# Reading a minibinder interface on a methyltransferase

The binder covers a patch of the Aminomonas paucivorans methyltransferase where strands meet glycine-rich loops, with a nonpolar centre and charged side chains around it.

Target sequence: MYLPFPSGSPECTIEKTDRAHGGRSSVFWYPGLKGLRPTTGKVVQALFNILGQDLGGSRFLDLFAGTGKVGLEAHQRGALVVAVESDRRRSTLLSRMAPPEGFQVRPLDVRRALPMMVQAGETYDVVFADPPYHLGWVKQFLELWEVSSSLLAPGGCMILEHSKRESIPSSWEKPYETRVYGETLLTLFR

The 66-residue minibinder faces this patch mainly with its first two helices.

Starting sequence: SLFEEFRRLYREFWRLLREKGQGKRHRELYRRANRVIFSFPSSPDSGEIREVIREMREVVEELERQ

Structure prediction before any mutation:
Amino acid sequence: MYLPFPSGSPECTIEKTDRAHGGRSSVFWYPGLKGLRPTTGKVVQALFNILGQDLGGSRFLDLFAGTGKVGLEAHQRGALVVAVESDRRRSTLLSRMAPPEGFQVRPLDVRRALPMMVQAGETYDVVFADPPYHLGWVKQFLELWEVSSSLLAPGGCMILEHSKRESIPSSWEKPYETRVYGETLLTLFR
Amino acid sequence: SLFEEFRRLYREFWRLLREKGQGKRHRELYRRANRVIFSFPSSPDSGEIREVIREMREVVEELERQ
């Protein structure tokens, strides 16, 4: 069973440790904690303009999480996040820097994670997918998604970030809506 | 549903804690509320959900008076 929160989660809050280097502490994130937000790219800003700035209580699934940029931004807006990242180094780094509350990292390949989530009866209000460009992942992911769409809660959406050079396969017959941001597309599925 | 009621109240609770800078003061209730959202529908039972609703509503009412 995968726990909702990291085991051994510290009860401490970062109250500004005086250590300038060498020390790390878990950050306890809660509403009202003052701090600088990370600078976000244009596509991440566009995503949250679509989703809204108040995601309190939403379940957010960040597939292909990478550094966790999108999941961390969703968490800052009140979402409870599950981030899936298969690369051991990236998932370990994300686990160390992730908020101890409301953010869960699963070090799994999406092809394994999605069936497990479906079997467990999990649902999400937002599913975000940013697979690697130009490796055939758009087609592969959509094939997986076609049999995993029960992961969407009523009124939920899945959002795929992809290159405009990697089109949605012509075999995909379900409705979608695409927003264009230069060379990057955000395609929304319901 | 009871869970949908919980989530609507949670959103207001989270918003007020953020706007009023009160998250640290109510961190344990915040942790409990997060566990409800992450664990549903496997657990907790409806009694626990109702208990957390009652506590969040009390905090929301307090913060709205400020």

Every structure and every effect on binding here is a model's computed judgment, not a measurement. Each round makes substitutions in the incumbent, the best design so far.

## The two contact helices

Problem: What do Y30R and F38I in helix 2 do, together with F40D in the following loop?

Solution: Predicted binding is far weaker. In the incumbent, Tyr30 rests against target Tyr30, Pro31 and Glu101, Phe38 covers target Leu80, Val81 and Gly102, and Phe40's backbone hydrogen-bonds to target Arg59. Removing three rings may cost packing, but the variant cannot be placed reliably.

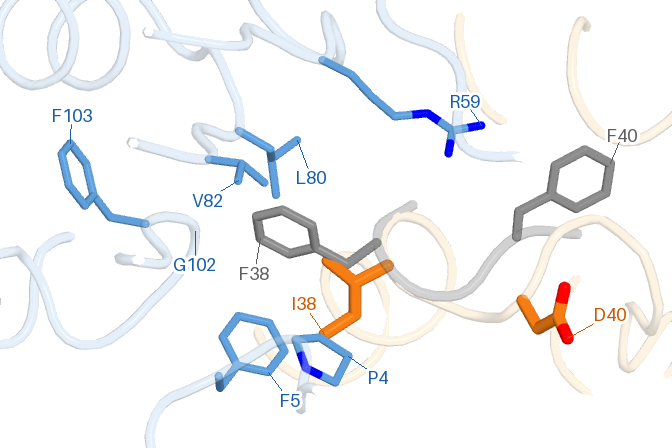
F38I and F40D, overlaid on the earlier pose near target Arg59 and Leu80, with old side chains gray, new ones orange and target residues blue. In every panel, a dashed line is a polar contact in that particular model; the text goes by what most predictions agree on, which may be fewer bonds.

Problem: How about R7L and R11F in helix 1, with R31N in helix 2?

Solution: This comes out far behind in the prediction, with no dependable pose. Binder Arg7 and Arg31 form salt bridges with target Asp125 and Glu101, while binder Arg11 hydrogen-bonds to target Gly56's backbone. Neutral replacements plausibly suit this acidic rim less well.

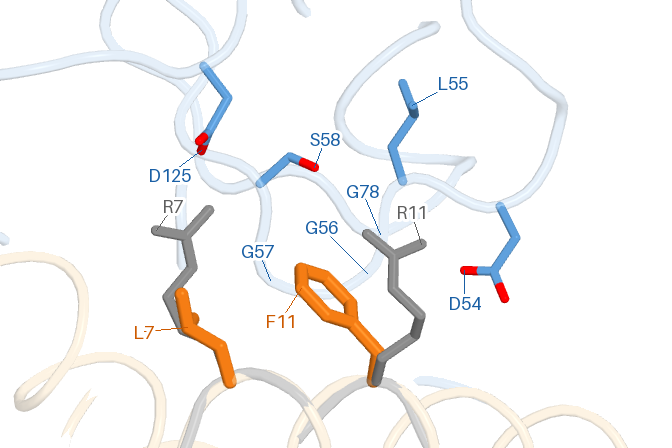
R11F and R7L, overlaid on the earlier pose near target Asp54, Gly56 and Asp125.

Problem: What if the substitutions are all nonpolar: F3M, Y30M and I37L?

Solution: Binding is predicted to be much weaker. In the incumbent, helix 1's Phe3 grazes target Arg59, and Ile37 lies against target Arg59 and Leu80. Two rings go, so shape may matter, but no trustworthy pose shows how.

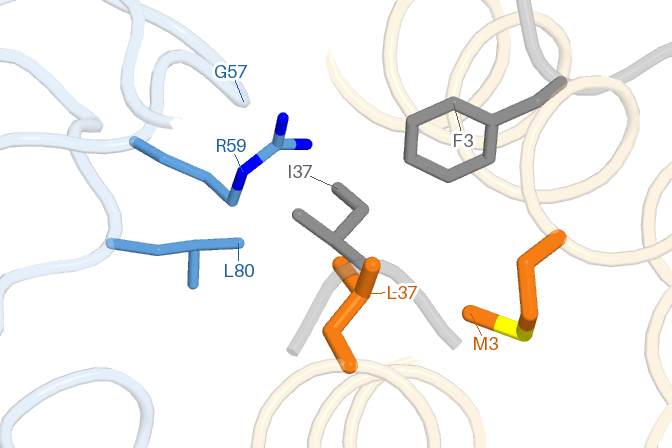
I37L and F3M beside target Gly57, Arg59 and Leu80.

Problem: Where do G23Y, I37M and F38A leave helix 2?

Solution: The design falls far behind in the prediction, and its placement is uncertain. Binder Gly23 shares a backbone hydrogen bond with target Pro31, which a bulky tyrosine might disturb. Alanine at binder position 38 probably leaves target Leu80 less covered.

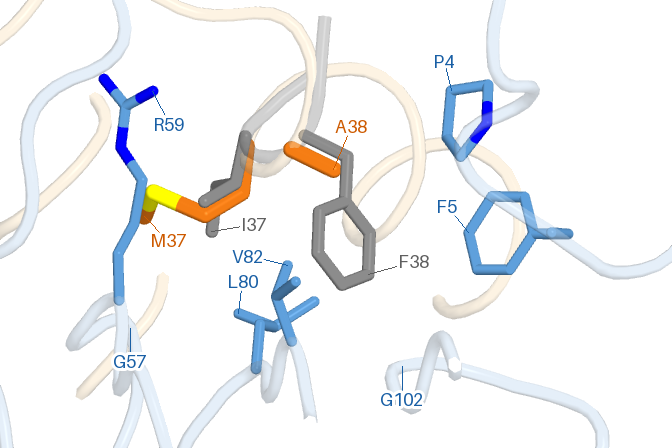
F38A and I37M, overlaid on the earlier pose near target Arg59, Leu80 and Gly102.

Problem: What follows from R7K and F38M, plus E58R in helix 3?

Solution: Predicted binding is stronger, and this becomes the incumbent. Flexible binder Met38 settles against target Arg59 and Leu80, and the pose shifts, bringing binder Tyr30 onto target Phe5. Binder Lys7 only brushes target Asp125, and binder position 58 makes no lasting contact either way. Methionine may fit better, but its effect is not isolated.

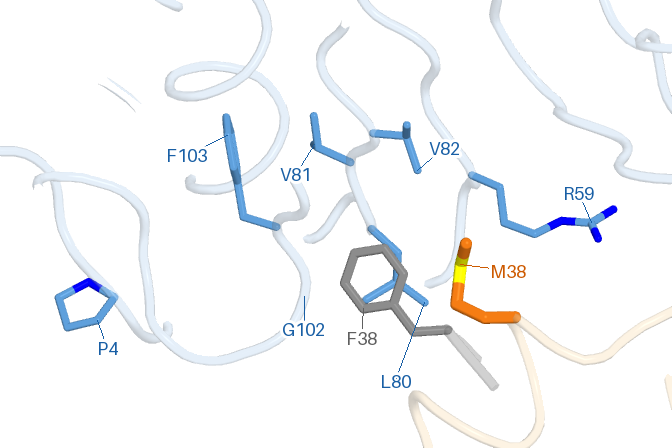
F38M among target Arg59, Leu80, Gly102 and Phe103.

## Around target Gly78 and Leu80

Problem: How does the design respond to W14F in helix 1 and I37S in helix 2?

Solution: It comes out far behind in the prediction, without a reliable pose. Binder Trp14 leans on target Arg77 and Gly78, and phenylalanine offers less surface. Small, polar serine is probably a poor cover for target Leu80.

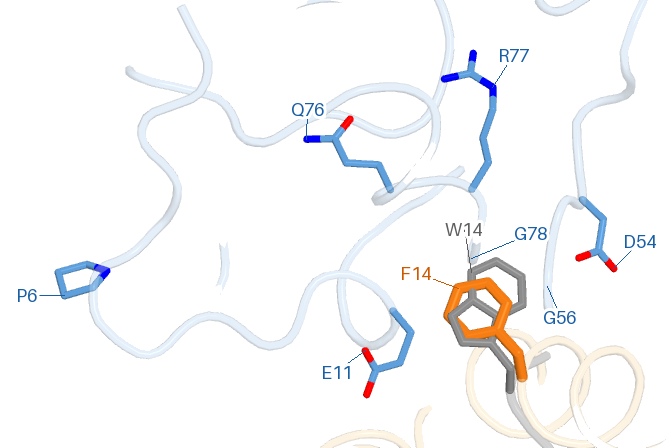
W14F near target Arg77 and Gly78.

Problem: And W14Y, paired with N34V in helix 2?

Solution: Predicted binding is far stronger, so both carry forward. Binder Tyr14 lies on target Gly56 and Gly78. Binder Val34 keeps asparagine's contact with target Leu80 and adds Glu101, and a nonpolar partner plausibly suits that leucine. As the pose shifts, binder Met38 reaches target Phe103, while binder Tyr10 and Tyr30 leave target Gly56 and Phe5, respectively. The gain belongs to the pair.

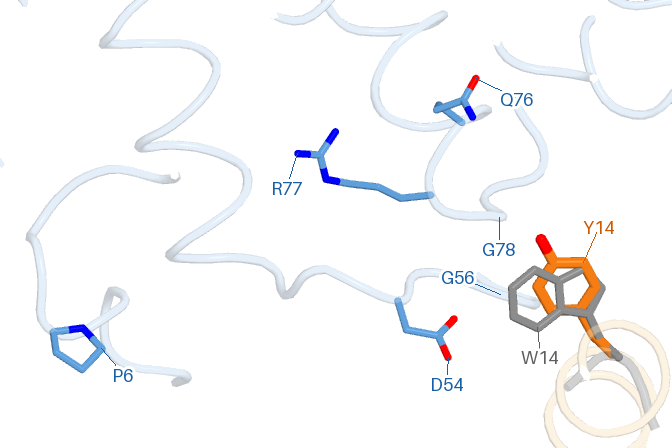
W14Y beside target Gly56, Arg77 and Gly78.

## The acidic rim

Problem: What happens with E4W and R18T in helix 1, alongside R31Y?

Solution: Expected binding is much weaker. Binder Glu4's like-charge approach to target Asp125 disappears, but so do two salt bridges, from binder Arg18 to target Asp54 and from binder Arg31 to target Glu101. The new tyrosine still touches that glutamate, so lost charge pairing is a plausible cause.

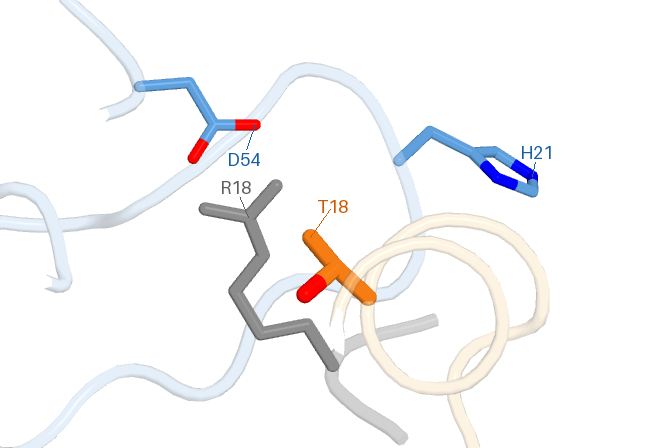
R18T near target His21 and Asp54.

Problem: Suppose K7R restores an arginine, accompanied by R18Y and I37V?

Solution: The prediction puts this far behind and offers no secure pose. In the incumbent, Lys7 now pairs with target Asp125, so arginine adds no charge. Tyrosine cannot keep the salt bridge to target Asp54, and valine may reach target Leu80 less well.

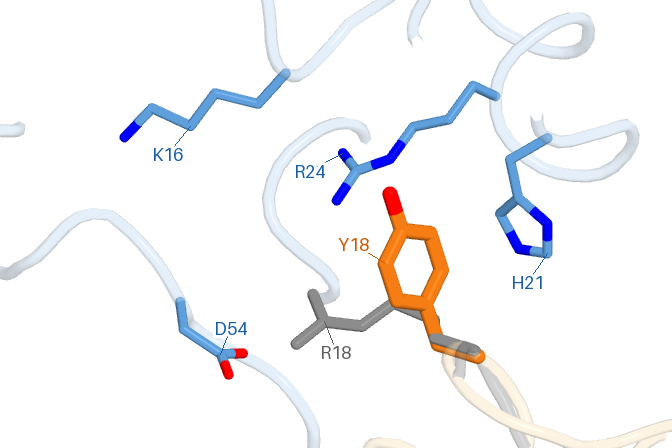
R18Y, overlaid on the earlier pose near target His21, Arg24 and Asp54.

Problem: What do the helix 1 neighbours Y14E and R15I bring?

Solution: Weaker predicted binding. Binder Glu14 gives up the ring's contacts with target Gly56 and Gly78 and puts negative charge near target Asp54. Binder Ile15 merely skims that aspartate, where arginine forms a salt bridge. Both changes probably worsen the charge match.

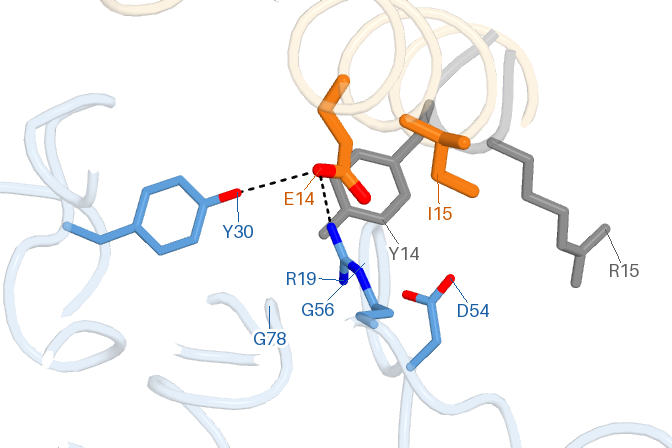
Y14E and R15I beside target Asp54, Gly56 and Gly78.

## The strands and their flanking loops

Problem: How do Y10Q in helix 1 and R31Y and M38L in helix 2 fare?

Solution: They come out far behind in the prediction, with placement unresolved. Binder Tyr10 covers target Gly57 and Leu80, while binder Met38 spans target Leu80, Gly102 and Phe103. Polar glutamine and branched leucine may fit poorly, and the salt bridge to target Glu101 is forfeited too.

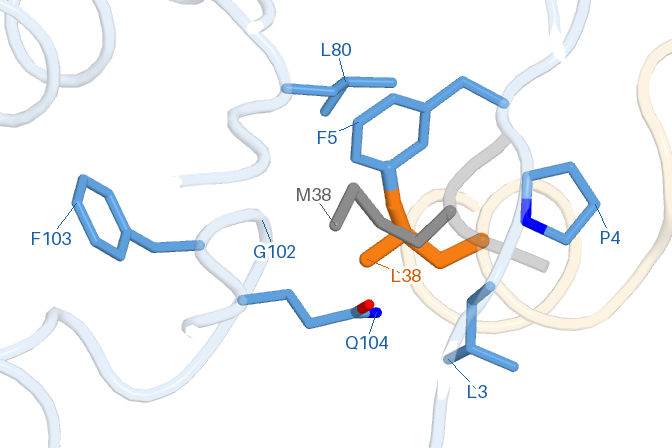
M38L among target Leu80, Gly102 and Phe103.

Problem: What about I37V with P41L, in the loop after helix 2?

Solution: Modelled binding is far weaker, and no firm pose emerges. Binder Pro41 sits against target Gly121 and Glu122, and leucine may loosen the loop. Valine also trims the side chain facing target Arg59 and Leu80.

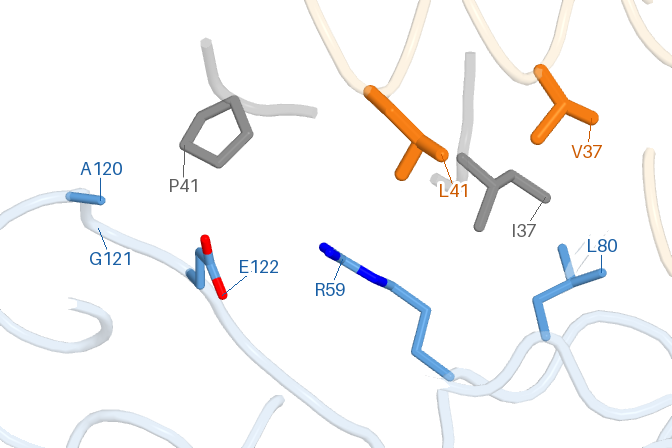
P41L and I37V, overlaid on the earlier pose near target Arg59, Leu80 and Glu122.

Problem: Which way do F3W, E4L and I37M move the design?

Solution: It comes out ahead in the prediction and becomes the incumbent. Binder Trp3 rests on target Arg59, which phenylalanine only grazes. Binder Leu4 has no lasting contact but removes a negative charge near target Asp125. Binder Met37 keeps the contact with target Leu80 and the backbone hydrogen bond to target Arg59, though it no longer packs against that arginine. Any of the three could contribute.

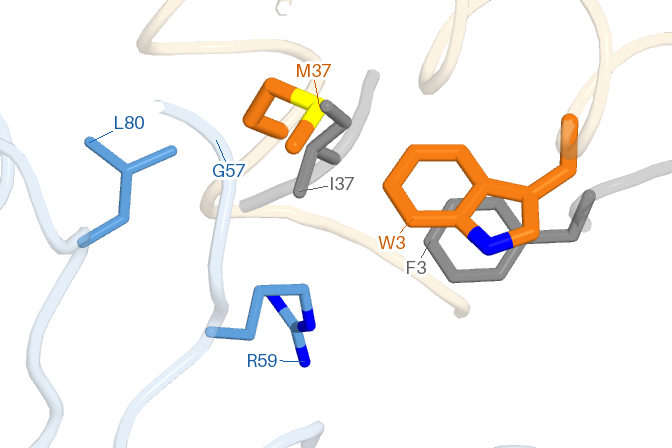
I37M and F3W beside target Gly57, Arg59 and Leu80.

Problem: What comes of S39Q, F40P and S42A, where helix 2 meets the loop?

Solution: Predicted binding is much weaker. Binder Pro40 touches target Glu122 but lacks phenylalanine's backbone hydrogen bond to target Arg59, and binder Trp3 leaves that arginine as the pose shifts. Binder positions 39 and 42 make no lasting contact before or after, so altered loop shape may be responsible.

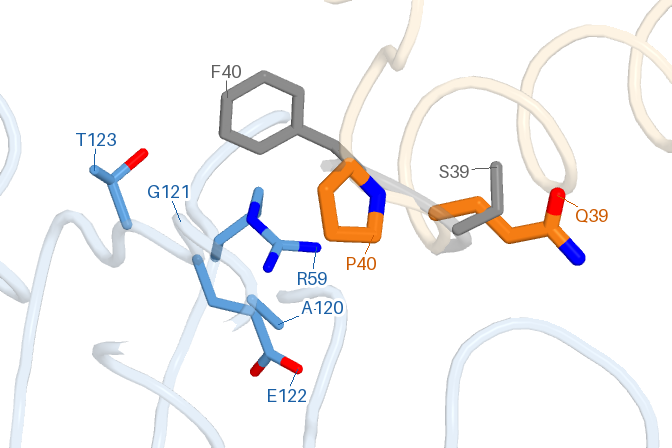
F40P and S39Q near target Arg59, Gly121 and Glu122.

Problem: How do Y14F and L17K in helix 1 combine with Y30R in helix 2?

Solution: They land far behind in the prediction. Binder Phe14 still meets target Gly56 and Gly78, and binder positions 17 and 30 have no persistent contact in either design. The pose shifts and binder Tyr10 loses target Leu80, but contacts at the substituted positions do not explain the drop.

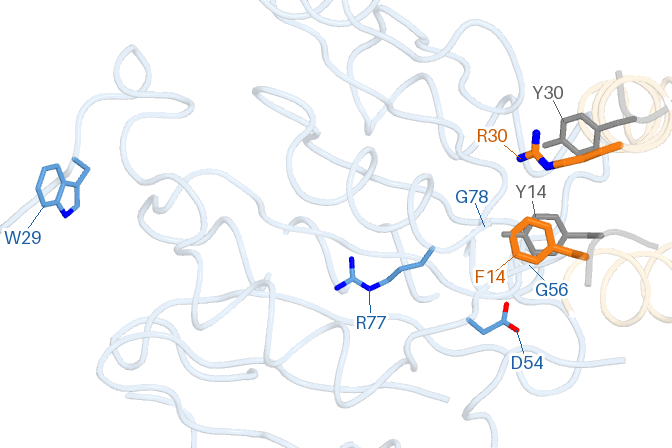
Y14F and Y30R with target Trp29, Gly56 and Gly78.

## The whole interface

The best design comes from round 13 and carries F3W, E4L, R7K, W14Y, N34V, I37M, F38M and E58R. Its interface is confidently modelled, and its predicted binding is far stronger than the starting design's.

Final sequence: SLWLEFKRLYREFYRLLREKGQGKRHRELYRRAVRVMMSFPSSPDSGEIREVIREMRRVVEELERQ

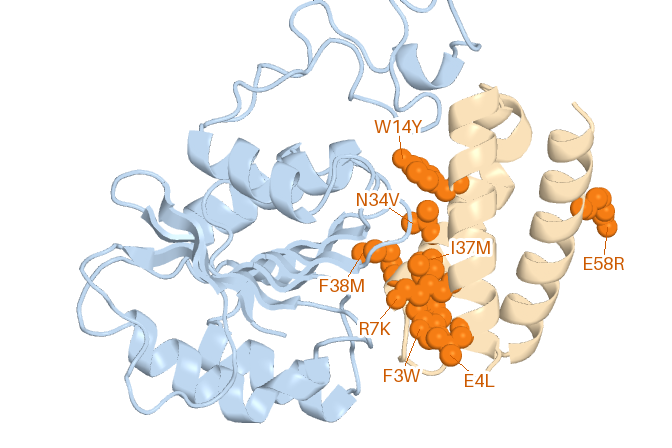
The final complex, with the target pale blue, the binder pale orange and side chains that differ from the start as orange spheres.

Because substitutions arrive in groups, each position's preference is an inference. The predictions favor nonpolar cover for target Leu80, supplied by binder Val34, Met37, Met38 and the ring of Tyr10. They also favor aromatic side chains nearby, with binder Tyr14 over target Gly56 and Gly78, and binder Trp3 against target Arg59.

At the rim they favor positive charge, with binder Lys7, Arg18 and Arg31 facing target Asp125, Asp54 and Glu101, and binder Arg11 hydrogen-bonding to target Gly56. They disfavor combinations that remove those salt bridges, put acidic residues near the target's aspartates, shrink binder positions 37 and 38, or rework the binder's loop at Phe40 and Pro41.